Nanobody design against a Corynebacterium ATP-binding protein

The target was an ATP-binding protein from Corynebacterium, possibly a single domain of it.

Target sequence: MASALEIRIGFVDNSRELSFSTGQSAQDVRETVEKALEANQTLVEFTDQKNRVFLVRTEAIAYVEIGAGTNRAVGFAGA

Starting nanobody, numbered sequentially: QVQLQESGGGLVQPGGSLRLSCAASGTIISRGFMGWYRQAPGKERELVASIFTDGSTTYAESVEGRFTISRDNVKNTLYLQMNSLKPEDTAMYYCRDMLRRSWGQGTQVTVSS

This is the structural model for those sequences.
Amino acid sequence: MASALEIRIGFVDNSRELSFSTGQSAQDVRETVEKALEANQTLVEFTDQKNRVFLVRTEAIAYVEIGAGTNRAVGFAGA
Amino acid sequence: QVQLQESGGGLVQPGGSLRLSCAASGTIISRGFMGWYRQAPGKERELVASIFTDGSTTYAESVEGRFTISRDNVKNTLYLQMNSLKPEDTAMYYCRDMLRRSWGQGTQVTVSS
């Protein structure tokens, strides 16, 4: 029960977070961010477990938080 | 505002060791994508080592096996342990919050016989 990661992306000057579950490994997430930074890409692309794609401005990212898998019981805002 | 302060540089003989430190404020290292860069005279800055929020690390081929990046999340401090130092490691070393694109002021490492 540990194939999915919870990803939270925080933004500069914005209190809202982007949150999603991904089937990618933490290494895959790191590589995605690293490549976007190295290539000076305007956008970084994230894909969730449902193959939805999120395009995020690279310069807007303040932090990336990686949580444990989805096996935690979280039944509040949209679990 | 992100503030990064490096320390621990100095003069060392080949084969020696140094440990660099980077104290951070205005950012939380455990949530960031942190890196050590270096710049030798007349060259561009290059990424030496990085650590991602999950604790995973990457290294430039030239330093792999000799350098170790780590962090202390309680002290909010980034480290670079440099072993088996070589003259080609001589450079100004910079701490960076790669997501925030913030740099420290740098600490000089000089490896000479």
């Amino acid at each position: 029960m540990a194939s999915a990661l919870e990803i939270r992306i925080g933004f500069v000057d914005n209190s809202r977070e982007l949150s999603f579950s991904t089937g990618q490994s933490a290494q895959d997430v790191r590589e995605t961010v690293e490549k976007a930074l190295e290539a000076n890409q305007t956008l970084v692309e994230f894909t969730d477990q449902k193959n939805r794609v999120f395009l995020v401005r690279t310069e807007a990212i303040a932090y990336v938080e990686i949580g444990a898998g989805t096996n935690r019981a979280v039944g509040f805002a949209g679990a | 505002q992100v503030q990064l302060q490096e320390s621990g540089g100095g003069l060392v003989q080949p084969g020696g060791s140094l440990r660099l430190s980077c104290a951070a404020s205005g950012t939380i290292i455990s949530r960031g994508f942190m890196g050590w860069y270096r710049q030798a005279p007349g060259k561009e800055r290059e990424l030496v080592a990085s650590i991602f929020t999950d604790g995973s690390t990457t290294y430039a081929e030239s330093v792999e096996g000799r350098f170790t990046i780590s962090r202390d999340n309680v002290k909010n401090t980034l480290y670079l342990q440099m072993n088996s130092l070589k003259p080609e490691d001589t450079a100004m070393y910079y701490c960076r919050d790669m997501l925030r694109r913030s740099w420290g002021q740098g600490t000089q490492v000089t490896v000479s016989s």

All structures and binding changes here were computed predictions, not laboratory measurements.

The first step, G32→S in CDR1, was predicted to be unfavorable for binding the target. G32 had made no steady contact, yet with serine the model could not place the nanobody confidently. The loop may have needed glycine's small size or backbone freedom. The starting design remained the incumbent.

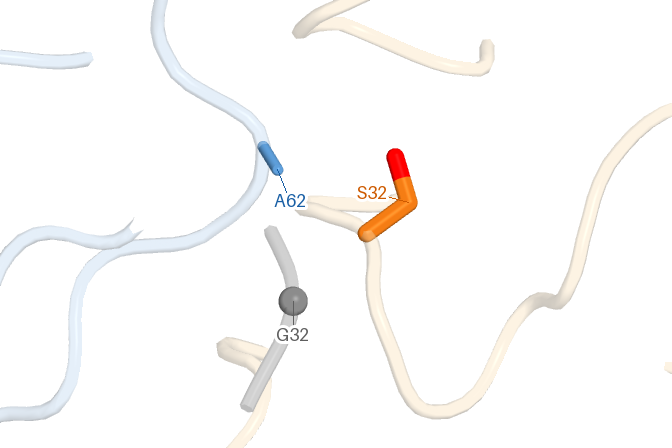
G32→S beside target A62, with the old side chain gray, the new one orange and the target blue. Each close-up shows one of several predicted models, with close polar atoms joined by dashes; the discussion ignores those that don't recur across predictions.

Owing to R31→S, also in CDR1, the modelled complex weakened. R31 had rested against target Y63, formed a salt bridge with target E65 and made a backbone hydrogen bond with target V64. The variant had no reliable pose, plausibly because serine offered neither the reach nor the charge of arginine. It was dropped.

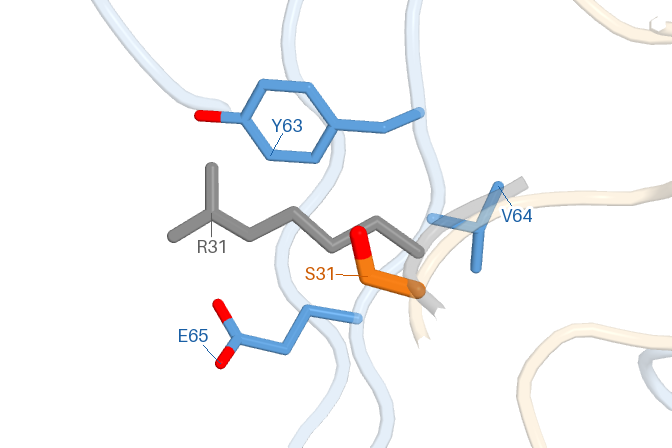
R31→S laid onto the earlier pose, with target Y63, V64 and E65.

Per the predictions, F33→L/S56→A/M98→L/L99→F appeared to boost binding. In CDR3, L99 had touched target I61 and Y63, whereas F99 also reached V33, L37, A62 and V64, a largely hydrophobic patch suited to an aromatic ring. In CDR1, F33 had covered target R30, V33, E34 and L37, while L33 kept only E34. In CDR2, A56 replaced serine's hydrogen bond to target R30 with simple packing. Position 98 in CDR3 stayed at the fringe, near target L37.

Elsewhere, framework Y37 gained a hydrogen bond to target E38. Nanobody D54 traded contact with target A26 for a salt bridge to R30, F52 exchanged target V29 for E34, and R31 lost its backbone hydrogen bond. No swap could be credited alone, and all four entered the new incumbent.

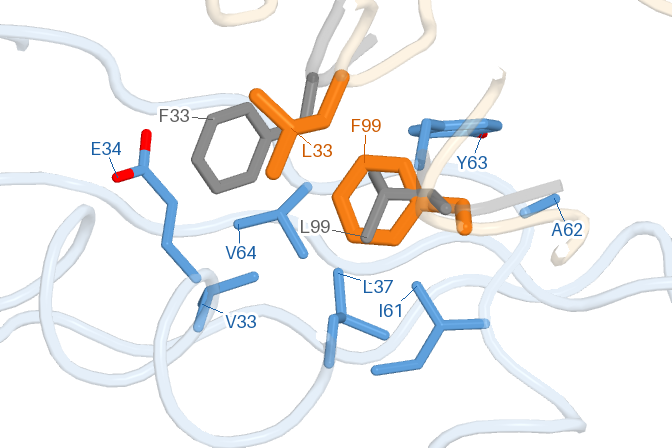
L99→F and F33→L with target V33, E34, L37 and I61 to V64.

The predicted outcome of R96→S for engagement of the target was a loss. This CDR3 arginine had formed a salt bridge with target E38, while serine made no lasting contact. Nanobody L33, Y37 and R101 also lost contacts with target E34, E38 and T58, respectively, suggesting that R96 helped seat its surroundings. Arginine was retained.

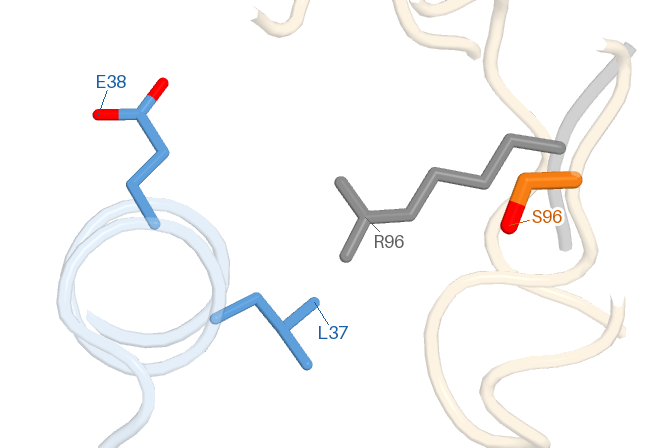
R96→S with target L37 and E38.

The L98→R variant was predicted to bind about as strongly as the incumbent. Leucine had grazed target L37 and E38, and arginine grazed E34 and L37, consistent with a tolerant edge position. The R96 salt bridge and the Y37 and R101 hydrogen bonds disappeared without apparent cost, so their loss may not fully explain the previous step. The incumbent stood.

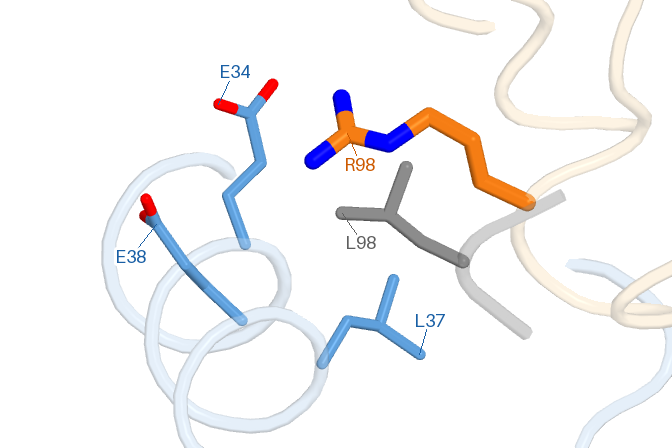
L98→R with target E34, L37 and E38.

L33→K was strongly unfavorable in the prediction. Leucine had packed against target E34, and lysine gave no dependable pose despite that nearby acid. Since phenylalanine and leucine had both been accommodated, the position probably needed a nonpolar side chain. L33 stayed.

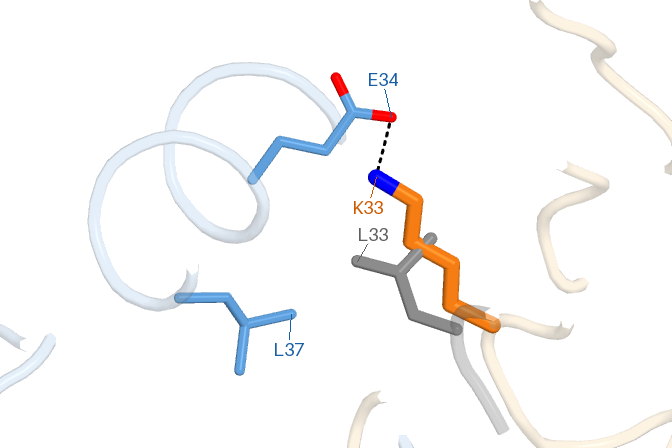
L33→K with target E34 and L37.

With I28→D in CDR1, the computed complex strengthened. Neither residue steadily touched the target, and the only new contact was between nanobody T53 and target E65. The contacts did not explain the gain, though an indirect effect on loop shape was possible. This variant became the incumbent.

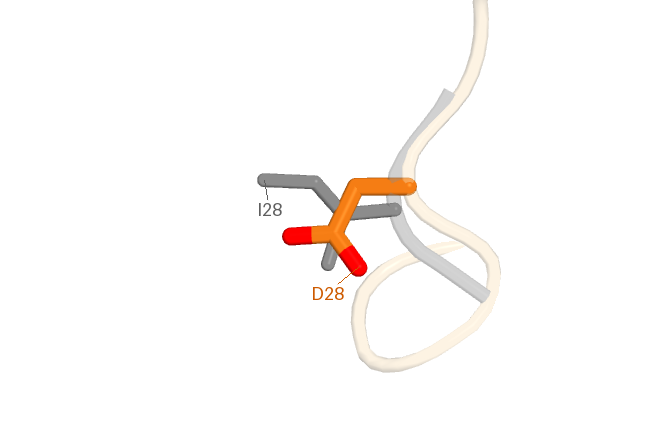
I28→D, with no target residue close enough to draw.

Tried on this incumbent, G32→S again appeared to compromise modelled binding. Neither residue held a target contact, but nanobody T53 lost target E65 and nanobody R100 lost target V12. Losses on two backgrounds supported a structural role for the glycine, which was kept.

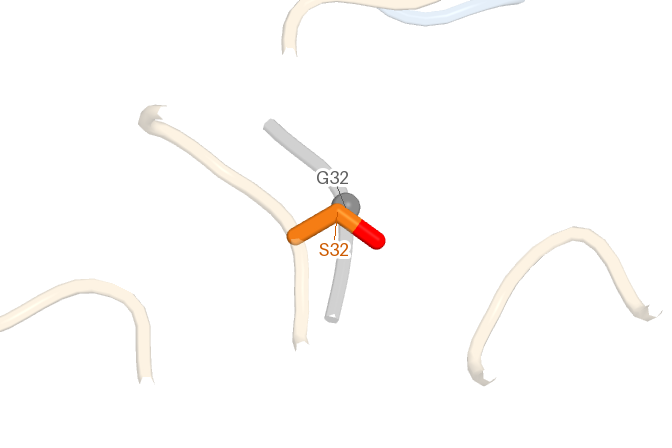
G32→S, with no target residue close enough to draw.

For T53→D in CDR2, the predicted outcome was a loss of engagement. Threonine had hydrogen-bonded to the backbone of target V64 and packed against V64 and E65. Aspartate only brushed target V64, E65 and I66, and nanobody R100 again lost target V12. A negative charge beside target E65 was a likely liability, and the swap was discarded.

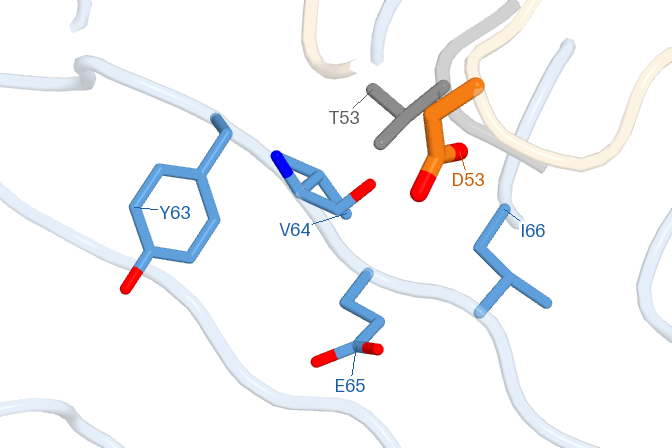
T53→D with target Y63 to I66.

The R31→I/R96→N/F99→I/R100→L variant was expected to bind far less strongly. It removed the salt bridges from R31 to target E17 and E65 and from R96 to target E38, along with the F99 ring on the hydrophobic patch and the arginine touching target V12. No credible pose emerged. Earlier losses at 31 and 96 made those swaps suspects, but blame could not be apportioned. The incumbent was unchanged.

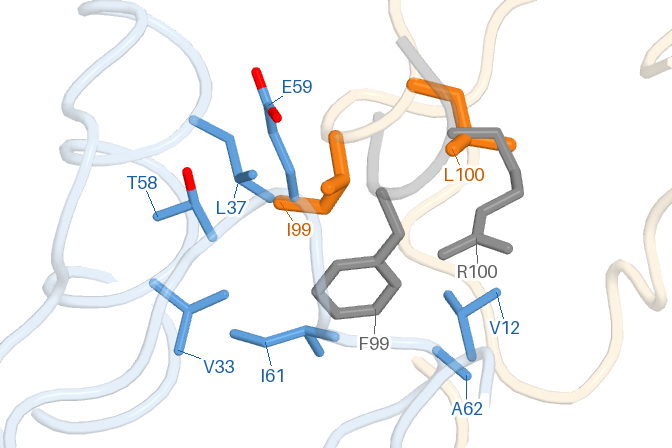
F99→I and R100→L laid onto the earlier pose, with target V12, V33, L37, T58, E59, I61 and A62.

D54→V in CDR2 was predicted to be highly unfavorable. Aspartate had paired with target R30, and with valine the model found no convincing placement. Valine could not complement that positive charge, suggesting that the salt bridge was an important anchor. D54 stayed.

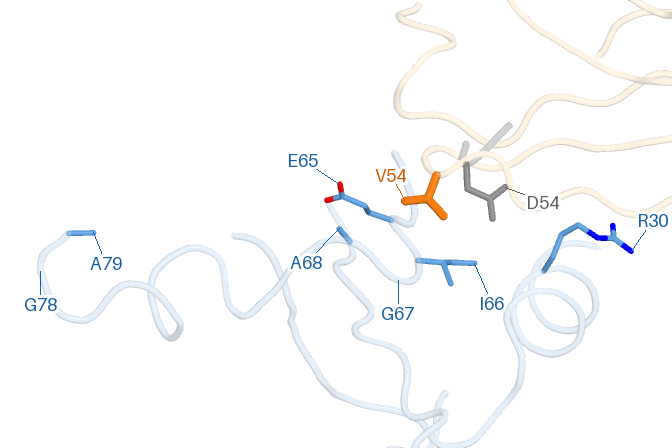
D54→V with target R30, E65 to A68, G78 and A79.

Owing to F52→L/T53→Y/L98→R/F99→I, the modelled complex weakened sharply and had no settled pose. F52 in CDR2 had lain across target R30, V33, E34, V64 and I66, and F99 had covered the adjoining patch. Both rings gave way to smaller side chains, while tyrosine added bulk beside target V64. L98→R alone had been about neutral, pointing toward the other swaps without singling one out. None was kept.

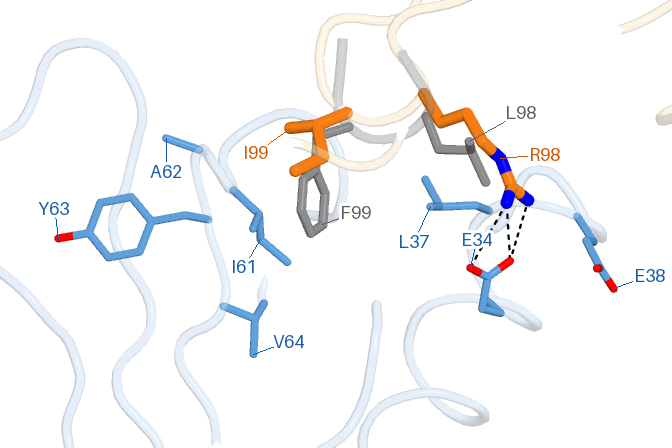
F99→I and L98→R with target E34, L37, E38 and I61 to V64.

According to the model, T53→G appeared to boost binding. Glycine gave up threonine's hydrogen bond to target V64 and its packing on V64 and E65, and made no steady contact itself, so contacts did not account for the gain. Given the aspartate result, this spot may have preferred no side chain, with less crowding or a freer CDR2 backbone. The variant became the incumbent.

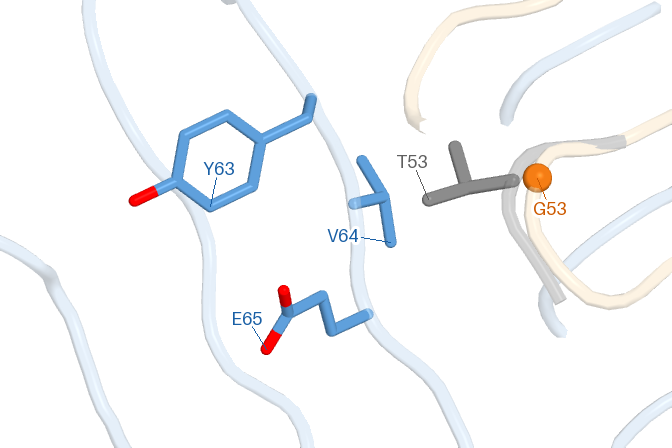
T53→G with target Y63, V64 and E65.

The computed outcome of F52→Q was a large loss of engagement. Glutamine packed against target R30 and hydrogen-bonded to its backbone, but abandoned the ring's contacts with target V33, E34, V64 and I66. Nanobody S50 gained a hydrogen bond to target E34. These polar bonds apparently could not replace broad hydrophobic packing, and F52 was retained.

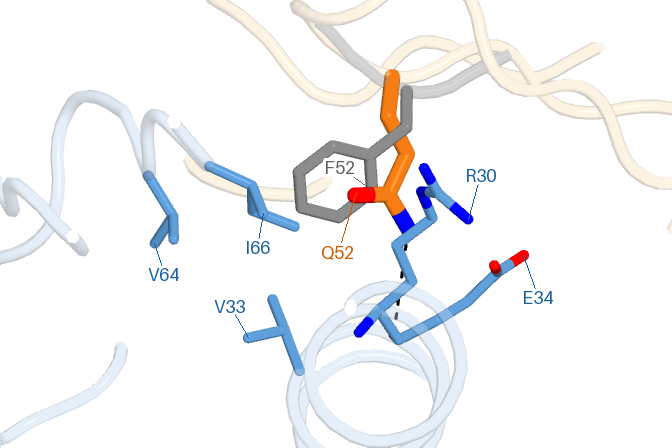
F52→Q with target R30, V33, E34, V64 and I66.

The variant with T58→S in CDR2 probably bound about as strongly, by the model's estimate. Both residues only skimmed target E34. Nanobody L47 gained contact with target E38, and S50 gained a hydrogen bond to target E34 as F52 lost touch with it. The position seemed peripheral, and the incumbent stood.

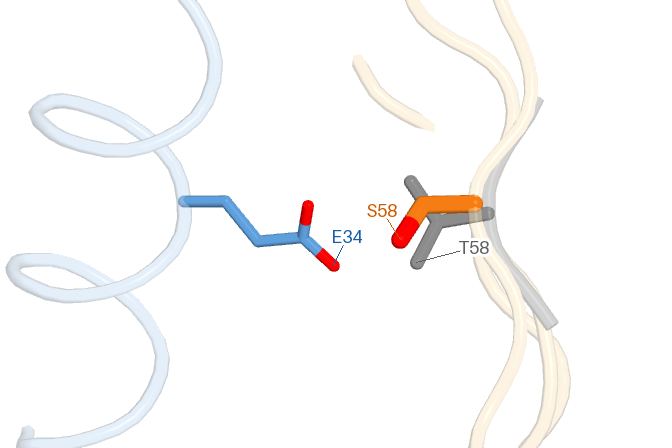
Nanobody T58→S with target E34.

F52→V was strongly unfavorable for predicted binding and left no trustworthy pose. Valine was hydrophobic but presumably too short to span the surface from target R30 to I66. Together with the glutamine result, this suggested that size mattered as well as nonpolar character. The swap was dropped.

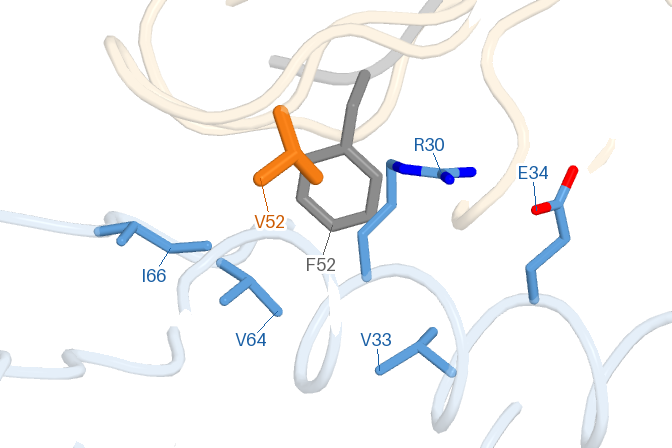
F52→V with target R30, V33, E34, V64 and I66.

With D54→N/T58→S/L98→F/R101→E, the predicted complex weakened greatly, and the nanobody could not be placed with confidence. Asparagine removed the charge facing target R30. R101 in CDR3 had hydrogen-bonded to target T58 and touched E59, so glutamate there risked repulsion. Phenylalanine added bulk beside target L37, while nanobody T58→S had been about neutral alone. The charge changes were plausible but unproven causes, and the incumbent was kept.

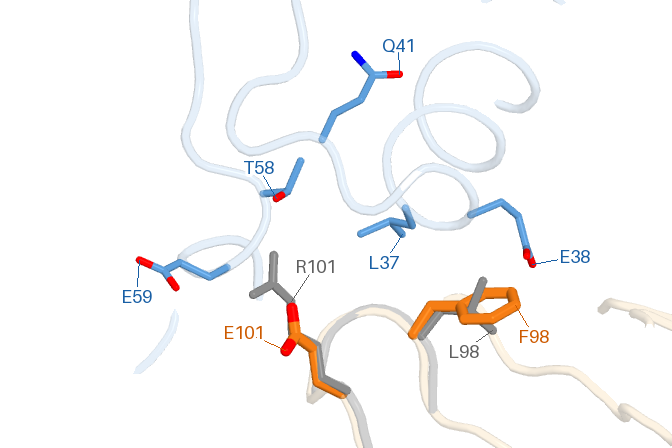
R101→E and L98→F laid onto the earlier pose, with target L37, E38, Q41, T58 and E59.

The best design overall carried I28→D/F33→L/T53→G/S56→A/M98→L/L99→F. It was predicted to bind far better than the start, with a moderately confident interface.

Final sequence: QVQLQESGGGLVQPGGSLRLSCAASGTDISRGLMGWYRQAPGKERELVASIFGDGATTYAESVEGRFTISRDNVKNTLYLQMNSLKPEDTAMYYCRDLFRRSWGQGTQVTVSS

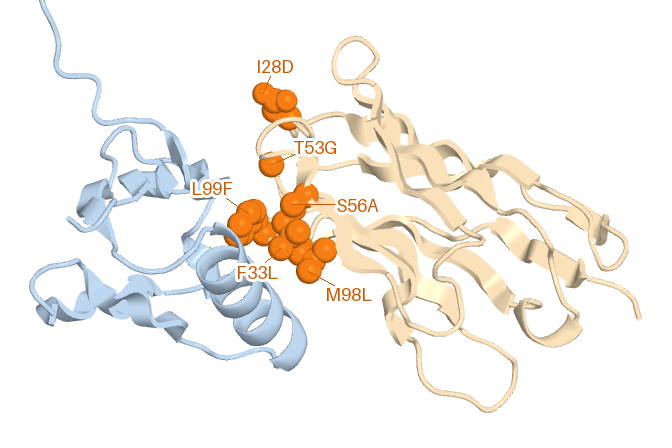
The final complex, with the target pale blue, the nanobody pale orange and side chains that differ from the start as orange spheres.

For this target, the predictions favored large hydrophobic side chains flanked by complementary charges. Nanobody F52 and F99 covered the surface formed by target V33 and L37 on a helix and I61 to I66 along a strand, although the case for F99 rested only on combined swaps. Around them, the model favored arginine at 31 facing target E65, aspartate at 54 facing target R30 and arginine at 96 facing target E38. Nanobody Y37 and R101 added hydrogen bonds whose individual value was untested.

The predictions also favored a nonpolar residue at nanobody position 33, glycine at 32 and 53, and aspartate at 28, even though the last three made no steady contact. Positions 58 and 98 tolerated the single swaps tried. They disfavored a small or polar residue at 52, lysine at 33, serine at 32, aspartate at 53, and removing the charge at 31, 54 or 96.